User: Which surface of the target does this nanobody cover? The target is the non-heme iron oxygenase ferredoxin subunit from a Leptospiraceae bacterium, and these are the two chains, each numbered straight along its sequence.
Target sequence: MSFIKVAKTSDVSENRMTCVNTRHGRIALTRIGDELFAFENTCTHDDGSLDGGEIQGETVSCPRHGALFNIRTGAVERMPATEPIEVFEVRVSGEDIEIKID
Starting nanobody: QVQLQESGGGLVQAGGSLRLSCAASGTIDRINVMGWYRQAPGKEREFVAAITNFGRTNYADSVKGRFTISRDNAKNTVYLQMNSLKPEDTAVYYCAVIVRSLSTGRSTAYWGQGTQVTVSS

Structure prediction before any mutation:
Amino acid sequence: MSFIKVAKTSDVSENRMTCVNTRHGRIALTRIGDELFAFENTCTHDDGSLDGGEIQGETVSCPRHGALFNIRTGAVERMPATEPIEVFEVRVSGEDIEIKID
Amino acid sequence: QVQLQESGGGLVQAGGSLRLSCAASGTIDRINVMGWYRQAPGKEREFVAAITNFGRTNYADSVKGRFTISRDNAKNTVYLQMNSLKPEDTAVYYCAVIVRSLSTGRSTAYWGQGTQVTVSS
């Protein structure tokens, strides 16, 4: 329903995940060019984190079995995952990064 | 809880166009993502296109520039406009939606039954 603050813009780097904890669980933030992205930091194949995975282009990889998820929409692009990850609408308010969780 | 009704598949000549539709109904709190996948005989199901409830889209490289995804949130319906169709687009096309439960905070994927698209040369 509303946006909540999760990080400062200075906390997020190009093509690297910055993980934050929220009431919705673990969320990863990244920057690609001029855009910010927020996505669920959980691989839907095994429920483990995406920590250690890579962001290449607009995809994030699961480091354990190589599932690929599109970070713009959450869609699965490579097996073994069959369920997408959740993605969140992001805005910047001053120096704060906010996401819409509920 | 959620039912998906797909339509718009069929037989078409190469170079032609088709528009697929998928309407979601039932007990639906929020549809976060709607999308299309396809599966040709003997191949794994592959991603085609997806659209979020806040307007972001992505496409498989093989369909960029030819296919356009859109959604009508008032009707809980997703569309796939397929132009410049090629024989290699022949597949069963599956609608998928991700529904978030506001009471539990969980997201669940629902899949359609599939609709056949056949592109003849």

Model: It covers a patch built from neighbouring strands and loops. Everything said here about structure and binding comes from computed models; none of it has been measured. In the starting model, the binder's CDR2 does much of the work. Ala50, Thr52 and Asn58 lie over the target's Thr73, Phe54 rests against Val87, Phe88 and Glu89, and Arg56 pairs with Glu35 beside Phe37. From CDR1, Asn32 hydrogen-bonds to Glu86. From CDR3, Arg100 forms salt bridges with Glu86 and Asp102, while Ile98 touches Pro84. The target patch is therefore mixed: some greasy spots, several acids, and one prominent positive residue, Arg72.

User: I'm working through a panel of designs, one step at a time. Do tryptophan in place of Phe54 and serine in place of Asn58, both in CDR2, make the binder stick better?

Model: Yes, far better binding is predicted, and both replacements join the baseline. Trp54 keeps Phe54's neighbours, Val87, Phe88 and Glu89, and its larger aromatic surface may help there. Asn58 touches Asn70 and Thr73 and hydrogen-bonds to Thr73 and Glu77; Ser58 keeps only the contact and hydrogen bond with Thr73. Elsewhere, the binder's Arg45 gains a hydrogen bond to the backbone of Thr82, while Arg100 loses its links to His24 and Asp102. This step alone can't divide the credit.

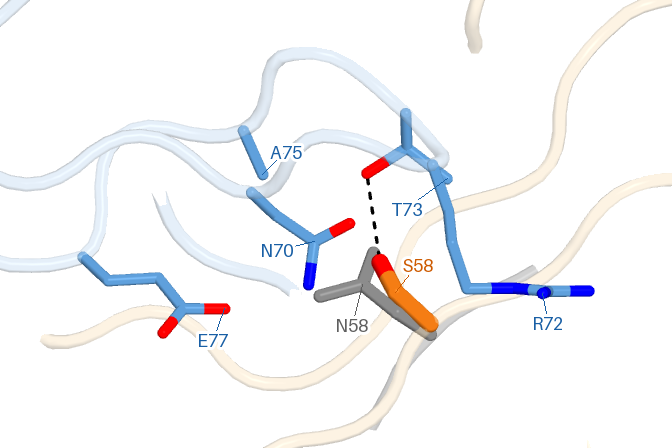
Serine in place of the binder's Asn58 (old side chain gray, new one orange), with the target's Asn70, Arg72, Thr73, Ala75 and Glu77 in blue. In every panel, a dashed line is a polar contact in that particular model; the discussion ignores those that don't recur across predictions.

User: Can you tell me whether binding gets worse or better with leucine in place of Val33 in CDR1 and tyrosine in place of Ser58?

Model: Worse, most likely, and by a wide margin; the baseline stands. Val33 only grazes the target's Thr73 and Val87, whereas Ser58 touches Thr73 and hydrogen-bonds to it. With both replacements, the model no longer settles on a trustworthy arrangement, so there are no new contacts to read. Tyrosine's bulk where a small serine sat is one possible reason, but the two changes are not separated.

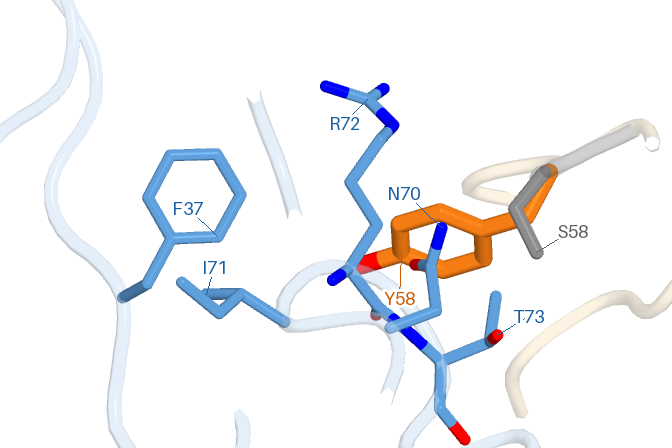
Tyrosine in place of the binder's Ser58, laid onto the earlier design's pose, near the target's Phe37, Asn70, Ile71, Arg72 and Thr73.

User: Say we engineer tyrosine in place of Val33 and lysine in place of Arg56. Gain, loss, or no real change?

Model: No real change is predicted, so neither is carried forward. Tyr33 gains contact with the target's Thr73, Gly74, Ala75 and Pro84. Lys56 keeps Arg56's salt bridge with Glu35 but loses the hydrogen bond to the backbone of Leu36 and the contact with Phe37. Thr57 also loses its backbone hydrogen bond to Arg72. Gains around Tyr33 may be offsetting losses around Lys56.

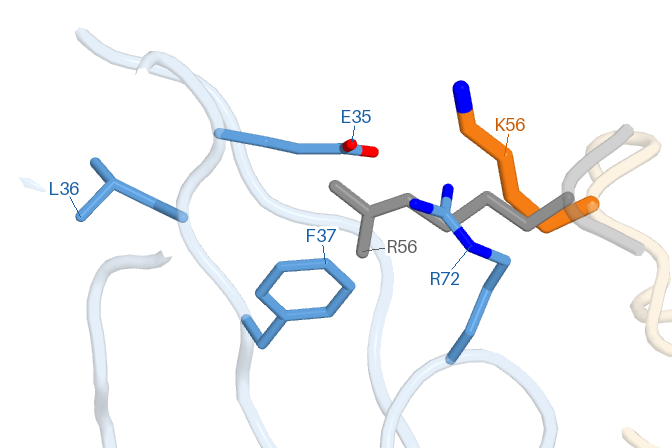
Lysine in place of the binder's Arg56, with the target's Glu35, Leu36, Phe37 and Arg72.

User: Next in the panel: do serine in place of Trp54 and asparagine in place of Ser58 improve binding?

Model: No, they are predicted to make it far worse, and the baseline is kept. Trp54 covers the target's Val87, Phe88 and Glu89; Ser54 holds no lasting contact. Asn58 now meets Leu68 instead of Thr73, and the whole binder sits differently. Small, polar serine probably can't replace the aromatic surface, though Asn58 may contribute to the loss.

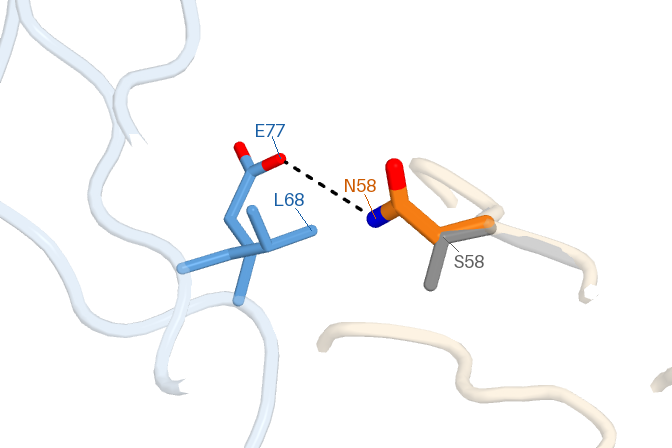
Asparagine in place of the binder's Ser58, with the old binder laid onto the new pose, near the target's Leu68 and Glu77.

User: And valine in place of Thr52, in CDR2: does binding get worse or better?

Model: Better, most likely, so Val52 joins the baseline. Both side chains rest against the target's Thr73. Valine is similar in size but nonpolar, and it may be easier to bury, since Thr52 makes no hydrogen bond to the target in the model. Nearby, the binder's Asn32 and Ile98 both gain contact with Glu86. As the only replacement, Val52 can take the credit for this predicted gain.

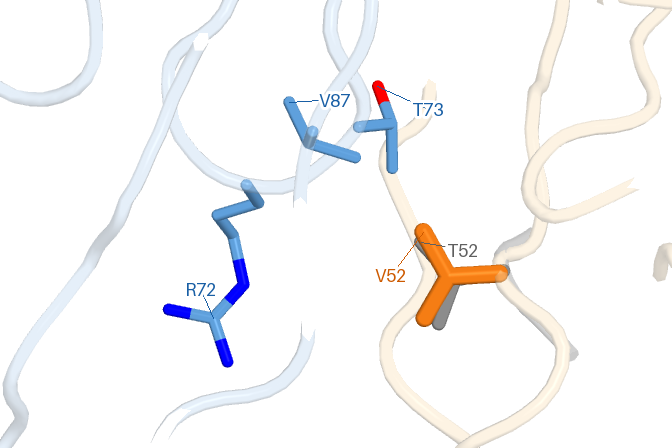
Valine in place of the binder's Thr52, with the target's Arg72, Thr73 and Val87.

User: Say we put lysine in place of Arg56 again, now with serine in place of Thr57. Gain, loss, or no real change?

Model: A large loss is predicted, and the baseline is unchanged. Arg56 pairs with the target's Glu35, hydrogen-bonds to the backbone of Leu36 and touches Phe37. Lys56 loses all three and is left against Arg72, where like charges may repel. Thr57 brushes Arg72 and Thr73; Ser57 has no lasting contact. Lys56 came out level alongside Tyr33 earlier, so it can't be blamed alone.

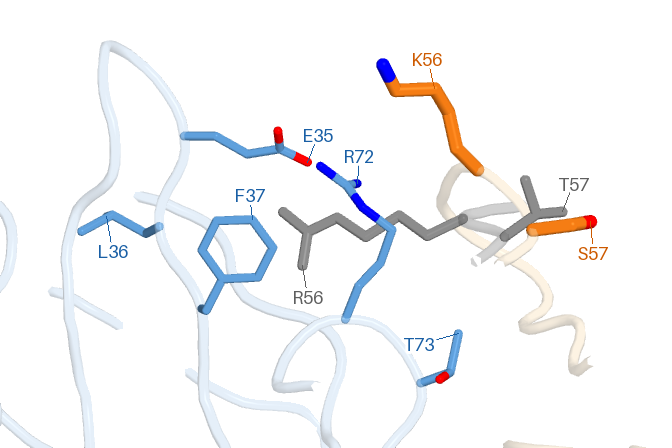
Lysine in place of the binder's Arg56 and serine in place of Thr57, near the target's Glu35, Leu36, Phe37, Arg72 and Thr73.

User: Do phenylalanines in place of both Arg30 and Asn32, in CDR1, make the binder stick better?

Model: No, binding is predicted to be far worse, and neither is kept. Arg30 hydrogen-bonds to the backbone of the target's Asp102; Asn32 touches Glu86 and hydrogen-bonds to the backbone of Val87. The altered design yields no dependable pose. Two nonpolar rings can't replace those polar links beside acidic residues, which may be the problem.

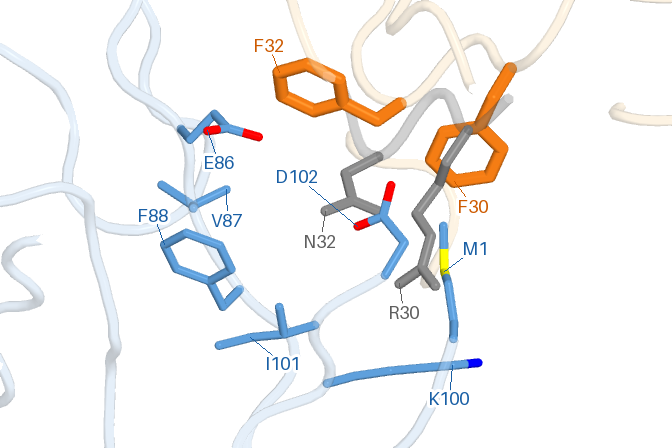
Phenylalanine in place of the binder's Arg30 and Asn32, near the target's Met1, Glu86, Val87, Phe88, Lys100, Ile101 and Asp102.

User: Is binding worse or better with valine in place of Trp54 and phenylalanine in place of Arg56?

Model: Worse, most likely, and severely so; the baseline holds. Trp54 rests on the target's Val87, Phe88 and Glu89, while Arg56 pairs with Glu35 and reaches Leu36 and Phe37. With both replaced, the predicted placement is unreliable. The pair gives up a broad aromatic surface and a positive charge together, a plausible cause, but their shares are unknown.

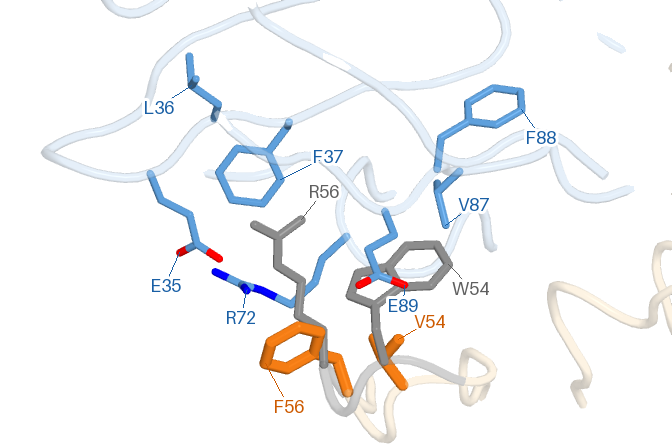
Valine in place of the binder's Trp54 and phenylalanine in place of Arg56, near the target's Glu35, Leu36, Phe37, Arg72, Val87, Phe88 and Glu89.

User: Say we engineer leucine in place of Asn32 and valine in place of Ser58. Gain, loss, or no real change?

Model: Loss, and a large one, is the prediction; the baseline remains. Asn32 hydrogen-bonds to the backbone of the target's Val87, and Ser58 hydrogen-bonds to Thr73. Neither leucine nor valine has a side chain that can hydrogen-bond, which may explain why the model finds no convincing pose. The step doesn't show which replacement matters more.

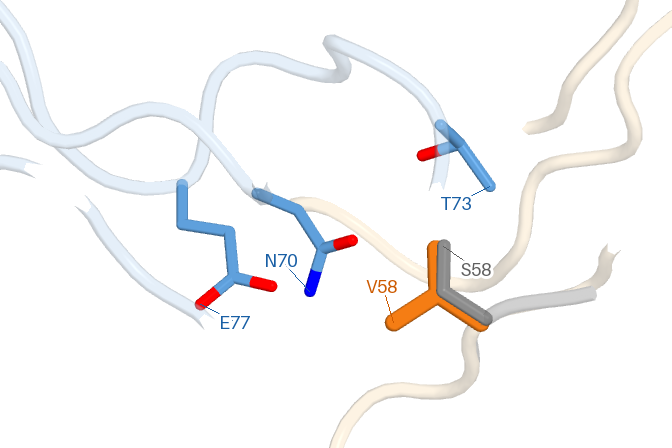
Valine in place of the binder's Ser58, with the target's Asn70, Thr73 and Glu77.

User: What about phenylalanine in place of Trp54, with nothing else altered: does it improve binding?

Model: No, it is predicted to make binding far worse, so Trp54 stays. Phe54 still touches the target's Val87, Phe88 and Glu89. Around it, Asn32 loses its links to Glu86 and Val87, while Arg30 gains salt bridges with Glu86 and Asp102. The contacts don't fully account for so large a drop; phenylalanine's smaller aromatic surface is a likely part of it. This single change shows that tryptophan itself matters in this baseline.

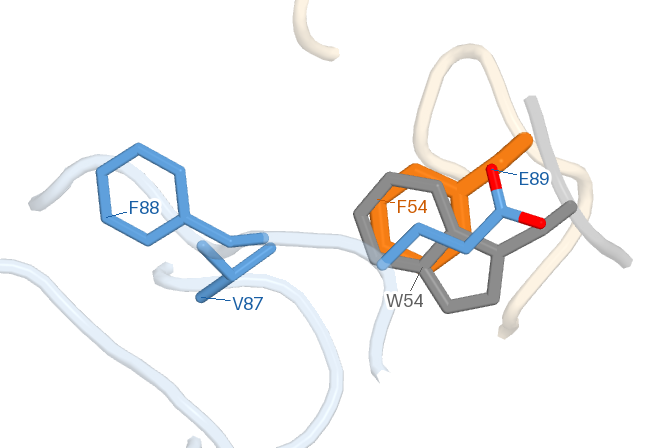
Phenylalanine in place of the binder's Trp54, with the target's Val87, Phe88 and Glu89.

User: Can you tell me whether leucine in place of Val33 with aspartate in place of Ser58 makes binding worse or better?

Model: Worse, most likely, by a large margin, and the baseline stays. Val33 merely grazes the target's Thr73, Glu86 and Val87, while Ser58 holds Thr73 by contact and hydrogen bond. No reliable arrangement emerges for the new pair. Asp58 puts a negative charge in the neighbourhood of Glu77, so repulsion is possible, but Leu33 may also contribute.

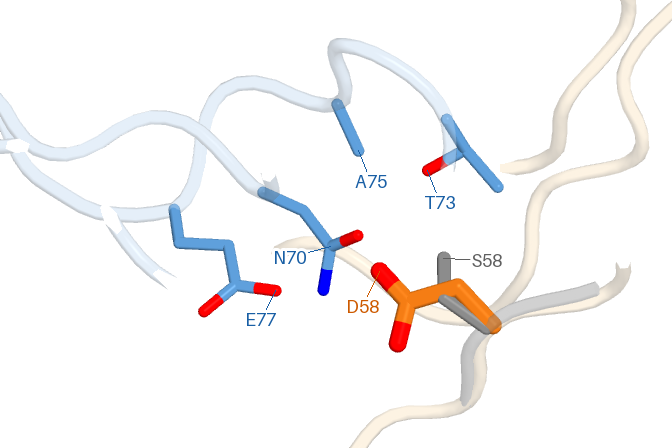
Aspartate in place of the binder's Ser58, laid onto the earlier design's pose, near the target's Asn70, Thr73, Ala75 and Glu77.

User: Say leucine replaces Ala50 and asparagine replaces Ser58, both in CDR2. Gain, loss, or no real change?

Model: A large loss is predicted, and neither is adopted. Leu50 keeps Ala50's contact with the target's Thr73 and adds Ala75. Asn58 keeps the hydrogen bond to Thr73 and adds contact with Asn70. Yet Asn32 loses Glu86, and the binder's Trp111 loses a hydrogen bond to Glu83. Leucine's extra bulk may disturb the fit, but the contacts don't settle it.

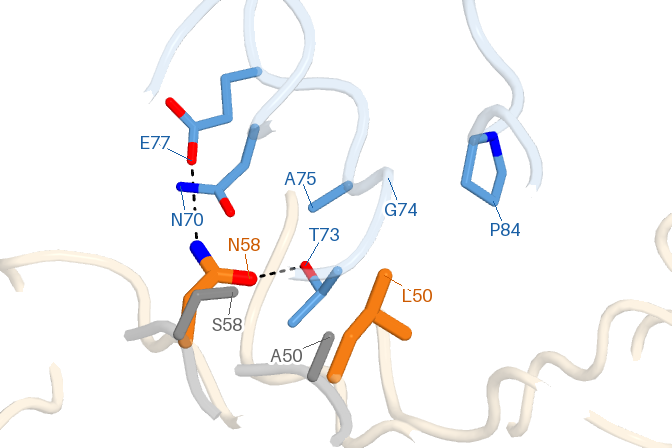
Leucine in place of the binder's Ala50 and asparagine in place of Ser58, near the target's Asn70, Thr73, Gly74, Ala75, Glu77 and Pro84.

User: Does leucine in place of Asn32, on its own, make the binder stick better?

Model: No, far worse binding is predicted, and Asn32 is retained. Asn32 touches the target's Glu86 and hydrogen-bonds to the backbone of Val87; Leu32 has no lasting contact, and the pose shifts. Nonpolar leucine can't make that hydrogen bond, a likely factor. Arg100 gains a salt bridge with Glu86, but this evidently doesn't compensate in the prediction.

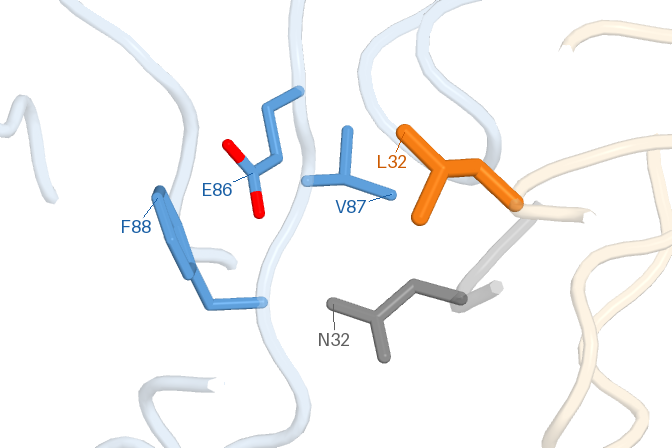
Leucine in place of the binder's Asn32, with the target's Glu86, Val87 and Phe88.

User: With threonine in place of Asn32 and leucine in place of Ala50, is binding worse or better?

Model: Worse, most likely, and again by a lot; the baseline is unchanged. Thr32 could hydrogen-bond, but it is smaller than asparagine and keeps no lasting contact with the target. Leu50 touches Thr73 and Ala75. Arg45 also loses its hydrogen bond to the backbone of Thr82. Losing Asn32's links may matter, though Leu50 is not cleared.

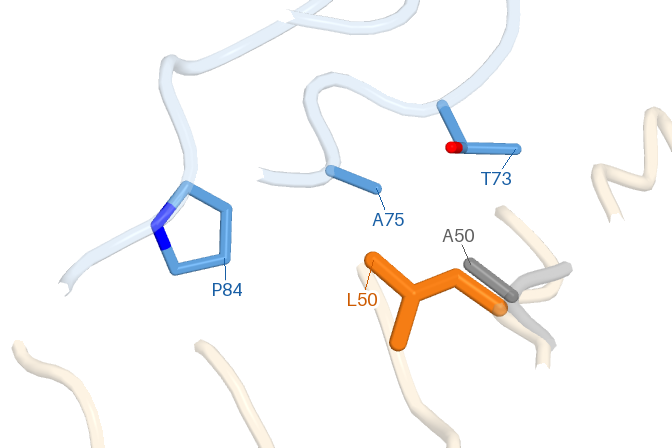
Leucine in place of the binder's Ala50, with the target's Thr73, Ala75 and Pro84.

User: Say we engineer serine in place of Val33 and asparagine in place of Ala50. Gain, loss, or no real change?

Model: A large loss is predicted, so both are dropped. Ser33 only brushes the target's Thr73. Asn50 hydrogen-bonds to the backbone of Thr73 and touches Ala75, and Arg100 gains salt bridges with Glu86 and Asp102. Against that, Arg45 loses its hydrogen bond to Thr82's backbone and Ile98 loses Glu86. On paper the trade looks fair, so the contacts don't explain the size of the loss.

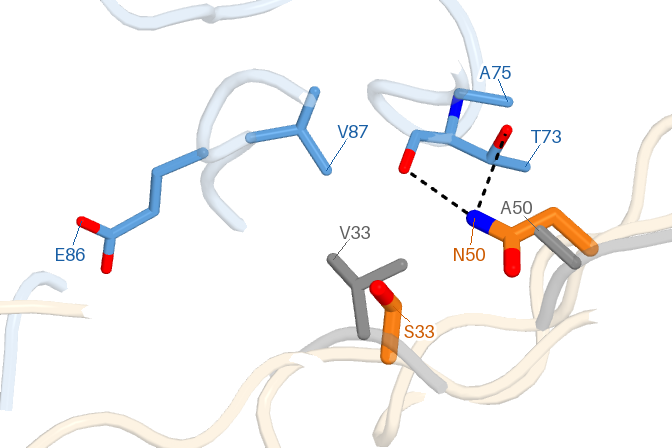
Serine in place of the binder's Val33 and asparagine in place of Ala50, near the target's Thr73, Ala75, Glu86 and Val87.

User: Turning to CDR3, do glycine in place of Ile98 and asparagine in place of Ser107 improve binding?

Model: Yes, better binding is predicted, and both enter the baseline. Ile98 touches the target's Pro84 and Glu86; Gly98 just grazes Pro84. Ser107 contacts and hydrogen-bonds to Glu86, whereas Asn107 hydrogen-bonds to Glu40 and to the backbone of Pro84. Asparagine's longer polar side chain may help it reach both. Arg30 now forms salt bridges with Glu86 and Asp102, while Asn32 loses its listed contacts. The two replacements share the credit.

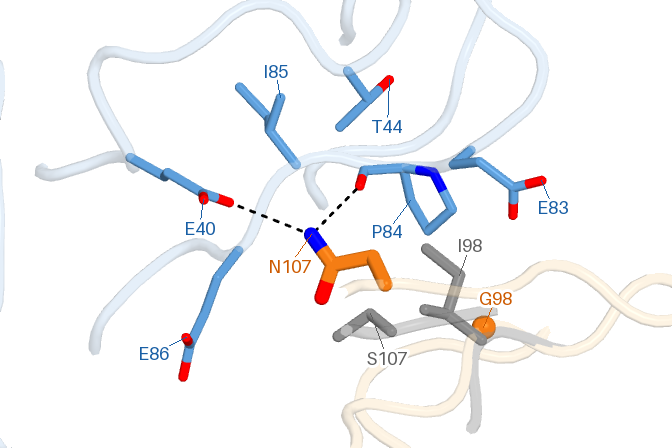
Glycine in place of the binder's Ile98 and asparagine in place of Ser107, with the old binder laid onto the new pose, near the target's Glu40, Thr44, Glu83, Pro84, Ile85 and Glu86.

User: Does tyrosine in place of Arg56 make binding worse or better?

Model: Worse, most likely, so Arg56 stays. In this baseline Arg56 touches the target's Phe37 and Arg72 and hydrogen-bonds to Arg72's backbone. Tyr56 keeps only the contact with Arg72, and Thr57 loses its backbone hydrogen bond to the same residue. Ser58 gains contact with Asn70. The lost hydrogen bonds plausibly outweigh that gain.

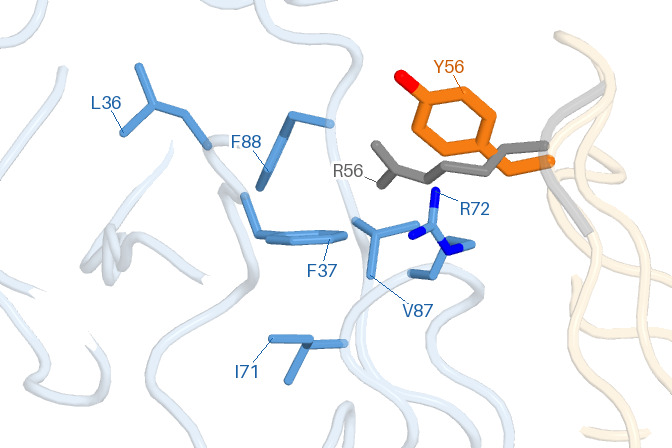
Tyrosine in place of the binder's Arg56, near the target's Leu36, Phe37, Ile71, Arg72, Val87 and Phe88.

User: Say leucine replaces Ile51 in CDR2 and tyrosine replaces Arg100 in CDR3. Gain, loss, or no real change?

Model: Loss, and a large one, is predicted; the baseline stands. Ile51 barely reaches the target's Thr73, but Arg100 forms a salt bridge with Glu86. The modelled complex loses any well-defined pose. Neutral tyrosine can't form that salt bridge, a plausible cause, although Leu51 was not tested separately.

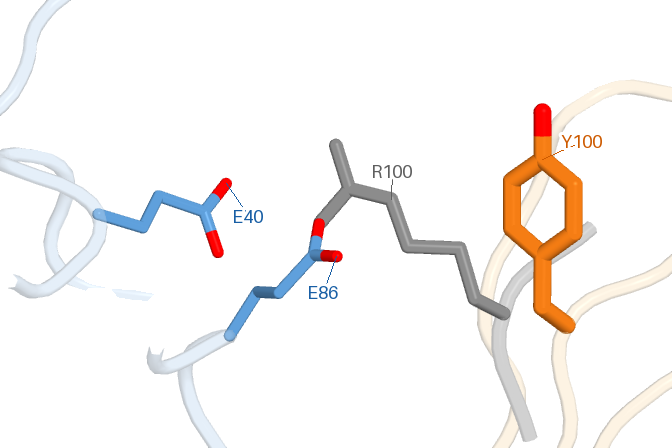
Tyrosine in place of the binder's Arg100, laid onto the earlier design's pose, with the target's Glu40 and Glu86.

User: Do asparagine in place of Gly98 and isoleucine in place of Thr108 make the binder stick better?

Model: No, binding is predicted to be far worse, and neither is kept. Asn98 gains firmer contact with the target's Pro84, while Ile108 loses Thr108's faint touch on Glu83. More notably, Asn107 loses its hydrogen bonds to Glu40 and Pro84's backbone. A side chain at position 98 may disturb this loop, but Ile108 could do so too.

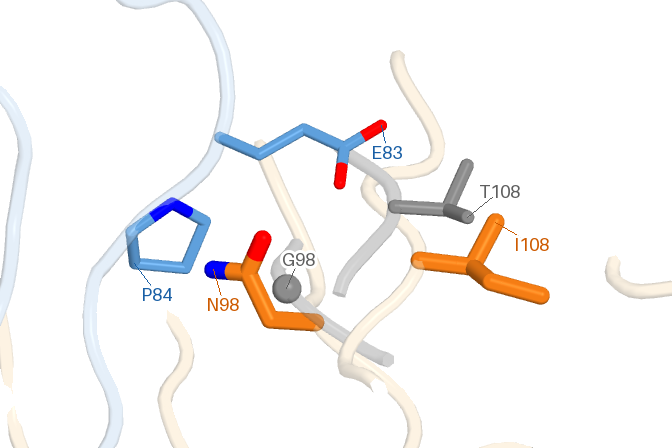
Asparagine in place of the binder's Gly98 and isoleucine in place of Thr108, with the target's Glu83 and Pro84.

User: Which design is best overall, then?

Model: The baseline carrying Val52, Trp54, Ser58, Gly98 and Asn107. It is predicted to bind far better than the starting nanobody, with a confidently modelled interface.
Final nanobody: QVQLQESGGGLVQAGGSLRLSCAASGTIDRINVMGWYRQAPGKEREFVAAIVNWGRTSYADSVKGRFTISRDNAKNTVYLQMNSLKPEDTAVYYCAVGVRSLSTGRNTAYWGQGTQVTVSS

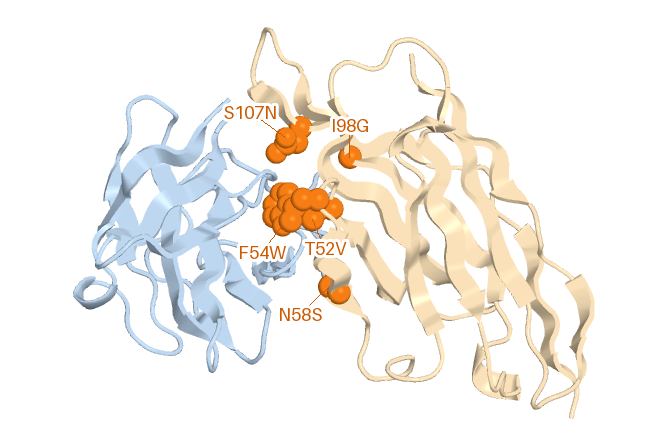
The whole final complex, target pale blue and binder pale orange, with the side chains that differ from the start as orange spheres.

User: What does this target want from a binder?

Model: The predictions favor a large aromatic at position 54, over the target's Val87, Phe88 and Glu89. Tryptophan is the clearest lesson, because phenylalanine alone costs a lot. Over Thr73, they favor compact side chains: valine at 52, supported by a single replacement, and alanine at 50 and serine at 58, where the alternatives were only tried in company.

Around the acids, positive charge suits Arg30 and Arg100, which pair with Glu86; Arg30 also pairs with Asp102, and the binder's Arg106 with Asp47. Arginine is favored at 56, beside Phe37 and Arg72: tyrosine alone is worse, while lysine gives mixed results in combinations. Near Pro84, glycine at 98 with asparagine at 107 is favored as a pair.

Avoid leucine at 32, even though Asn32 has no listed contact in the final model. Be wary of bulk or negative charge at 58, and of trading away the arginines facing acids. Finally, don't judge a replacement by the number of contacts it adds: several with new contacts are still predicted to bind far worse.